Engineer: What surface are we covering on YqhY, the uncharacterized Bacillus subtilis protein?

The target sequence is MKDNSLLKMDHEDTHLGKVEIAPEVIEVIAGIAASEVDGVAEMRGNFATGVVERFGKVNHGKGVKVDLADDGITIDVYCVVTFGVSIPKVAASVQENIRQTLLNMTSLSINEINIHIVGIQFDTKAQEVQIDEEM

The starting 67-residue minibinder is DPLLKVEFFYPLGGGRVVITVEASSKKEFEKLSKEAKEIAKELGDKKFERRVTALLDTLEKILEKLQ

Folding the sequences together gives this model.
């Protein structure tokens, strides 16, 4: 195995019982929550630029990485945003939607939610004028 | 493998917005640097934008001198 990839909540001060969640489940949930936010054009892993150095594998929950910390978890989201949106508002909405979605499922302790903006998708209408007339 | 990797952190909402420029060539760095400046501009914080732009411009000059 993958013994150390399982998030454990046995000794977290939850009075609702025990919850054990695989990190890849958290990654999928966070990815869905992020993709729901207006202004997020697509979810893209950092290795989508063609470089995968650390693990040599594609992580599940495309565009999301969950990291175990002593005091809780850290979530890194990698996304492309739509040009013209307020990036601070979009990023804050992604953070809030992820936090609320995970809180609704469990009492998971989240240290940080970091939003990696790996690209901007420009207005397709402007791009269409440049390209689409002809092609 | 990358020629240069730089990350910019902007605090937000109990976490950060991260802008990464990770390039394997000078040409790729120039392209990604342009995108990073645009992202920094769209964050709406002029101090942060200025710092991002200044560092990226400095790195570009360094790369020019190394050829």
């Amino acid at each position: 195995m993958k013994d150390n990839s399982l998030l454990k909540m046995d000794h977290e001060d939850t009075h609702l019982g025990k919850v054990e969640i695989a990190p890849e489940v958290i990654e999928v949930i966070a990815g869905i929550a992020a993709s729901e936010v207006d202004g997020v054009a697509e979810m893209r892993g950092n290795f989508a630029t063609g470089v995968v150095e650390r693990f040599g594998k594609v992580n599940h929950g495309k565009g999301v990485k969950v990291d175990l910390a002593d005091d809780g978890i850290t979530i890194d989201v990698y996304c492309v945003v739509t040009f013209g949106v307020s990036i601070p508002k979009v990023a804050a909405s992604v953070q809030e939607n992820i936090r609320q979605t995970l809180l609704n499922m469990t009492s998971l302790s989240i240290n940080e939610i970091n939003i990696h903006i790996v690209g901007i998708q420009f207005d397709t209408k402007a791009q269409e004028v440049q390209i689409d007339e002809e092609m | 493998d990358p020629l240069l990797k730089v990350e910019f952190f902007y605090p937000l909402g109990g976490g950060r917005v991260v802008i990464t420029v990770e390039a394997s060539s000078k040409k790729e760095f120039e392209k990604l640097s342009k995108e990073a400046k645009e992202i920094a501009k769209e964050l709406g914080d002029k101090k942060f934008e200025r710092r991002v732009t200044a560092l990226l411009d400095t790195l570009e000059k360094i790369l020019e001198k190394l050829q």

Analyst: The site comprises a β-strand, a neighbouring helix and the loops beside them. All structures and affinity changes here are computed, with no measurements behind them. The starting binder has no reliably modelled placement. Each design is compared with its parent, the best so far.

Engineer: What does G14N/K34R/E42Q do?

Analyst: Predicted affinity increases, and this becomes the parent. The binder now has a defined position. Its Gln42, on the first helix, hydrogen-bonds to the backbone of target Gly84 and rests against Gly84 and Ile87. Binder Asn14 grazes the target around Gln95 and Arg99, while Arg34 makes no lasting contact. Glutamine can donate hydrogen bonds that glutamate cannot, which may suit this loop, but no mutation is isolated.

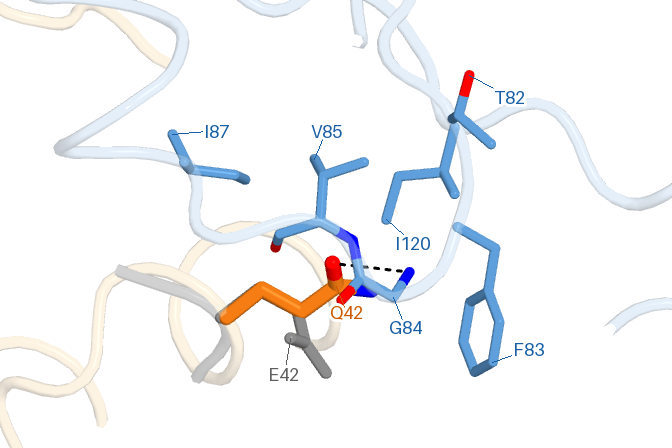
E42Q near target Gly84 and Ile87, with the old side chain gray, the new one orange and target residues blue. In every panel, a dashed line is a polar contact in that particular model; the description keeps to bonds found in a majority of the models.

Engineer: And L12Y/G15N/V18Y?

Analyst: Predicted affinity decreases, and the placement becomes uncertain. In the parent, binder Leu12 lies against target Pro88, Ala91 and Ala92, Gly15 skims the surface, and binder Val18 pairs its backbone with target Ile115 and Ile117. All the replacements are larger, so crowding is plausible.

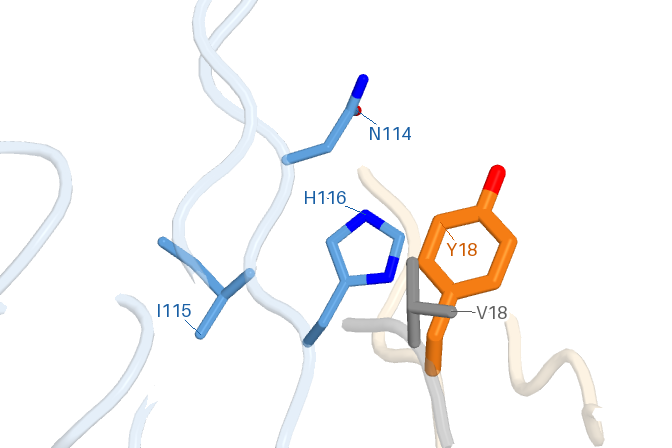
V18Y beside target Asn114, Ile115 and His116.

Engineer: How about P11K/R16N/I39Q?

Analyst: This lowers predicted affinity, leaving no dependable complex. Binder Pro11 has no persistent contact in the parent, but Arg16 bonds through its backbone to target Asn114 and Ile115, and binder Ile39 sits among target Ile87, Ile117, Gly119 and Ile120. A polar glutamine may fit that greasy patch poorly, though the strand mutations could also matter.

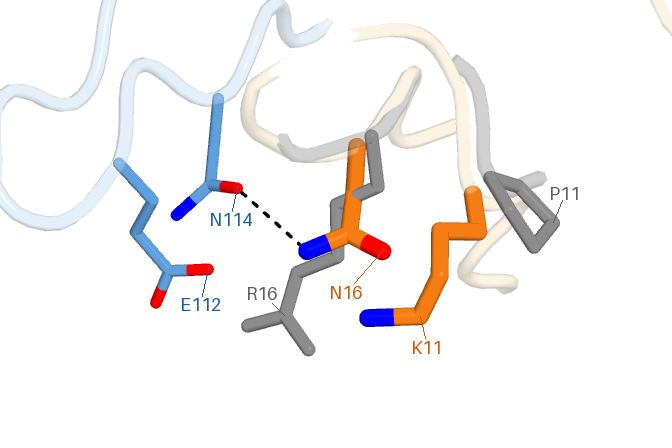
R16N and P11K with target Glu112 and Asn114.

Engineer: What happens with V18I/E60Q?

Analyst: Predicted affinity is about unchanged, so the parent stays. Like valine, binder Ile18 pairs with the target strand and leans on its His116. Binder position 60 makes no lasting contact either way. New contacts from binder Asn14 to target Arg99 and binder Val17 to target Ile117 bring no clear benefit.

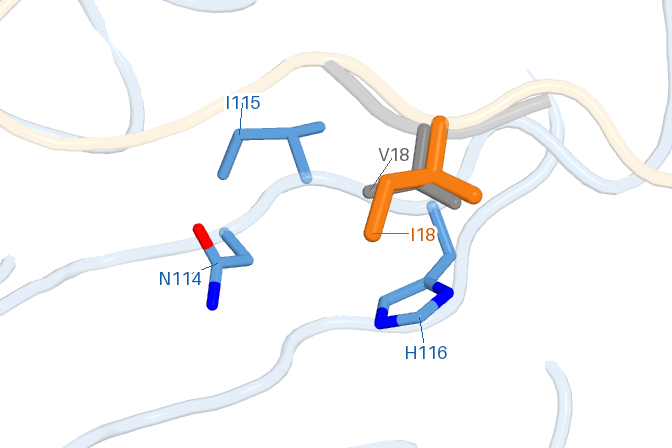
V18I alongside target Asn114, Ile115 and His116.

Engineer: And L12F/V18Y/Q42Y?

Analyst: Predicted affinity falls, and the binder cannot be placed with confidence. Aromatic rings replace the binder residues that meet the target's helix, strand and Gly84 loop. Excess bulk or loss of the glutamine amide could each be responsible.

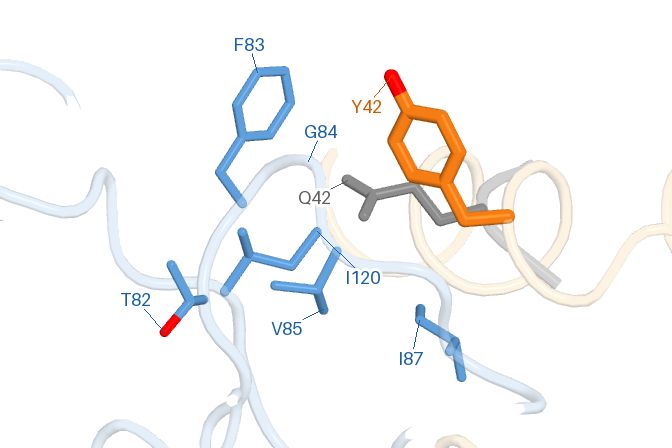
Q42Y with target Thr82 through Val85, Ile87 and Ile120.

Engineer: What about L12V/V17I/V18I?

Analyst: Predicted affinity rises, and all three are carried forward. Binder Val12 gives up leucine's contact with target Pro88 but keeps Ala91, Ala92 and the backbone bond to Gln95. Binder Ile17 presses on target Ile87 and Ala91, which valine only brushes, and binder Ile18 adds packing against target Asn114. Binder Gln42 also gains target Phe83 and a bond to the Thr82 backbone. Isoleucine favors strands as valine does, and its extra carbon may improve the fit, but the contributions cannot be separated.

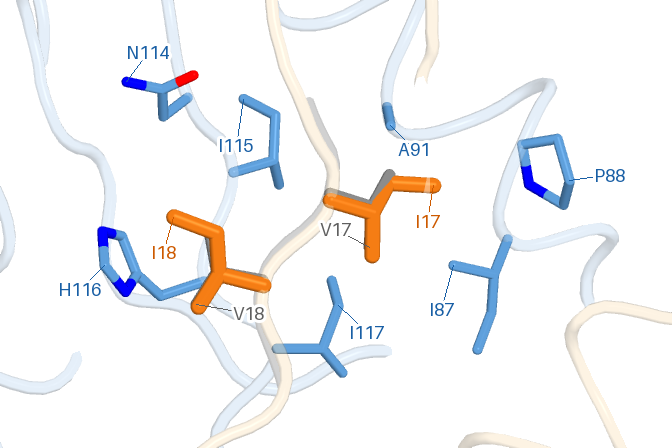
V18I and V17I near target Ile87, Ala91, Asn114 and His116.

Engineer: How does I18V/E38K/Q42K fare?

Analyst: Predicted affinity decreases sharply, with no trustworthy placement. In the parent, binder Glu38 touches target Ile120, and binder Gln42 bonds to the backbone of target Thr82, Gly84 and Val85. Lysine probably cannot reproduce that network. Since an earlier parent accommodates Val18, the lysines are the likelier cause.

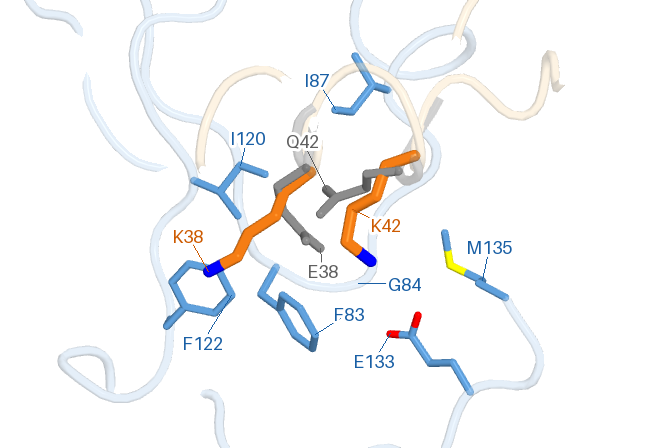
Q42K and E38K with target Phe83, Gly84, Ile87, Ile120 and Phe122.

Engineer: What does L43I do alone?

Analyst: It increases predicted affinity and joins the parent. Both side chains contact target Ile87 and Pro88, and binder Ile17 now reaches Pro88 too. Moving the branch closer to the backbone may let these nonpolar groups nest more closely.

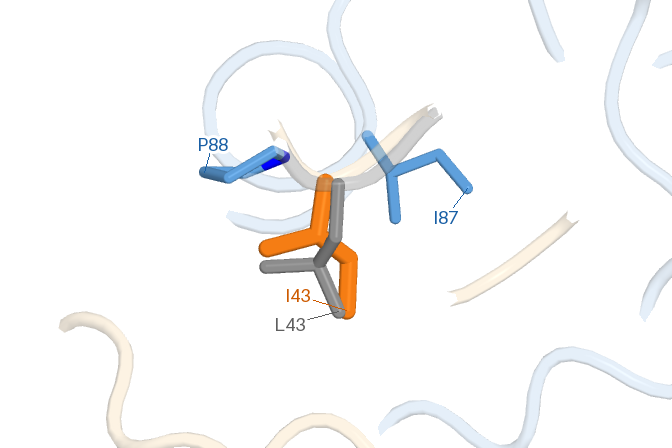
L43I beside target Ile87 and Pro88.

Engineer: And L3I/T58S?

Analyst: Predicted affinity holds roughly level, so neither is kept. Neither binder position engages the target steadily, before or after. Added packing of binder Glu38 on target Phe83 and binder Ile39 on target Ile87 makes no evident difference.

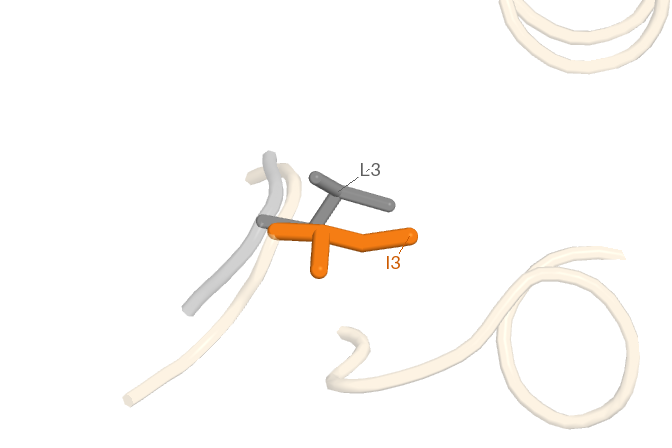
L3I, with no target residue close enough to draw.

Engineer: What about L3I/E35M?

Analyst: There is a slight increase in predicted affinity, and both are kept. Binder Ile3 remains out of contact. Binder Glu35 only skims target Val118, Gly119 and Ile120, whereas methionine settles against the latter two. A flexible, uncharged chain plausibly suits this nonpolar loop, although E35M is not tested alone.

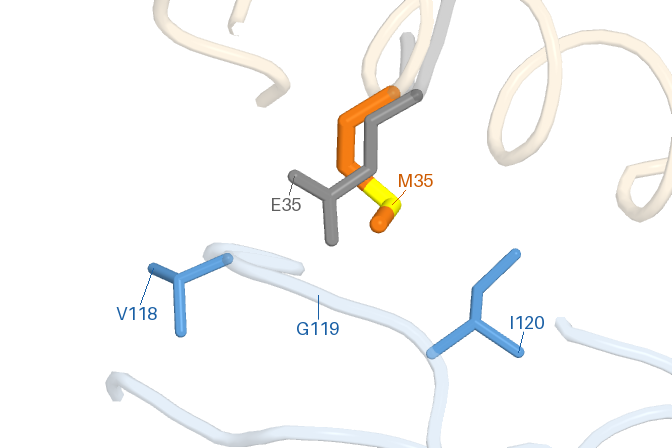
E35M next to target Val118, Gly119 and Ile120.

Engineer: What comes of V6T/E7Q/T58S?

Analyst: Predicted affinity increases, making this the parent. None of these binder positions has a persistent target contact in either form, and binder Gln42 loses its packing against target Ile120. The contacts do not explain the gain.

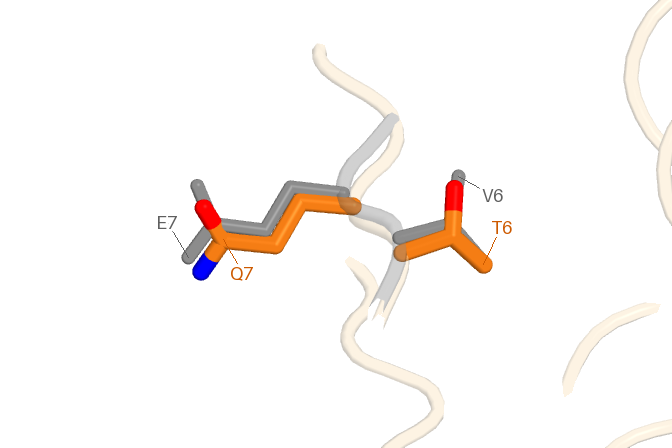
V6T and E7Q, with no target residue within drawing range.

Engineer: And Q42I by itself?

Analyst: Predicted affinity drops steeply. Isoleucine touches target Phe83, Ile87 and Ile120, but its side chain cannot make glutamine's bonds to the loop backbone. Elsewhere, binder Asn14 loses a backbone bond to target Ile113, and binder Ile17 and Met35 lose target Pro88 and Gly119, respectively. This single mutation suggests that nonpolar packing cannot replace the amide, whose bonds may help position the whole binder.

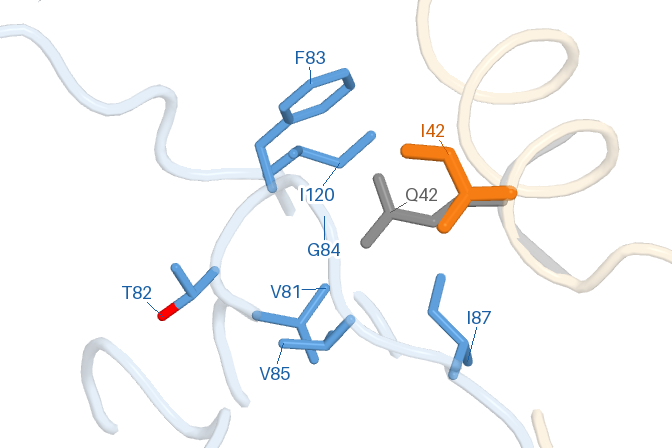
Q42I among target Thr82, Phe83, Gly84, Val85, Ile87 and Ile120.

Engineer: How about I17Y/M35N/Q42H?

Analyst: A large decrease in predicted affinity follows, and no reliable complex emerges. Binder Tyr17 may crowd the target helix where isoleucine fits, Asn35 is shorter and more polar than the methionine covering target Gly119 and Ile120, and binder His42 may miss glutamine's bonding geometry. Any of these could contribute.

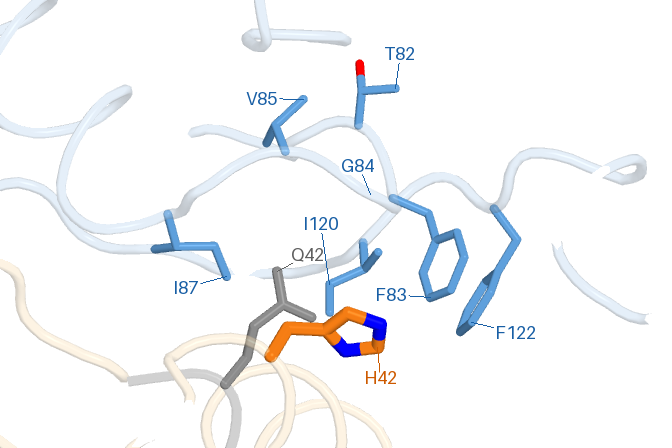
Q42H near target Thr82 through Val85, Ile87 and Ile120.

Engineer: What does E38L/E60Q do?

Analyst: Predicted affinity edges up, and both are retained. Binder Glu38 rests on target Ile120, while leucine only brushes Ile120 and Phe122. Binder position 60 stays out of contact, and Asn14 loses its backbone bond to target Ile113. Removing a charge near nonpolar residues might help, but the contacts give no clear explanation.

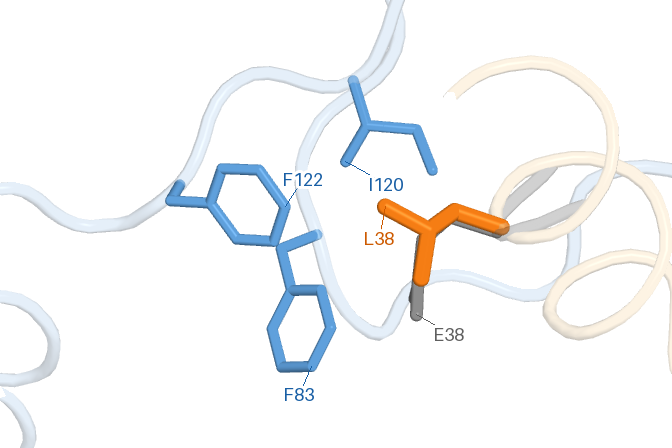
E38L with target Phe83, Ile120 and Phe122.

Engineer: Which design is best overall?

Analyst: That one, with the sequence DPILKTQFFYPVGNGRIIITVEASSKKEFEKLSRMAKLIAKQIGDKKFERRVTALLDSLQKILEKLQ

It carries L3I/V6T/E7Q/L12V/G14N/V17I/V18I/K34R/E35M/E38L/E42Q/L43I/T58S/E60Q. Its predicted affinity is far above the starting binder's, and its interface is modelled with confidence.

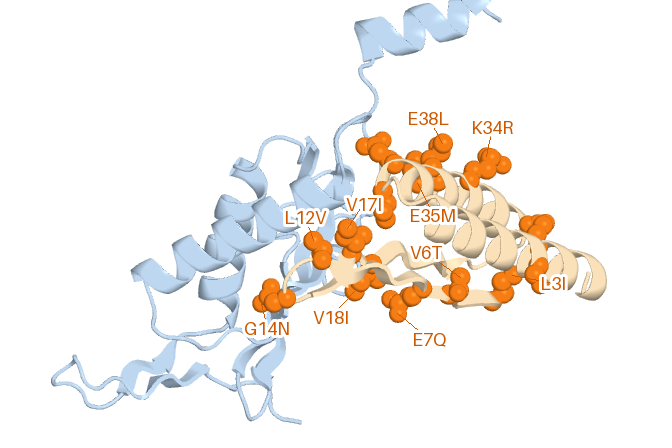
The final complex, with the target pale blue, the binder pale orange and side chains that differ from the start as orange spheres.

Engineer: So what does this target want from a binder?

Analyst: The predictions favor a binder strand that pairs through the backbones of Arg16 and Ile18 with target Ile115 and Ile117. Branched aliphatic side chains at binder positions 12, 17 and 43 cover the target helix from Ile87 to Ala92, while binder Asn14 bonds to target Arg99. Nonpolar Met35 and Ile39 on the binder cover the region around target Ile120. The clearest preference is for glutamine at binder position 42, bonding to the backbone of target Thr82, Gly84 and Val85.

They disfavor replacing that glutamine. Aromatics at binder positions 12, 17 and 18, polar residues at 35 and 39, and lysine at 38 also look worth avoiding, though that evidence comes only from combined mutations.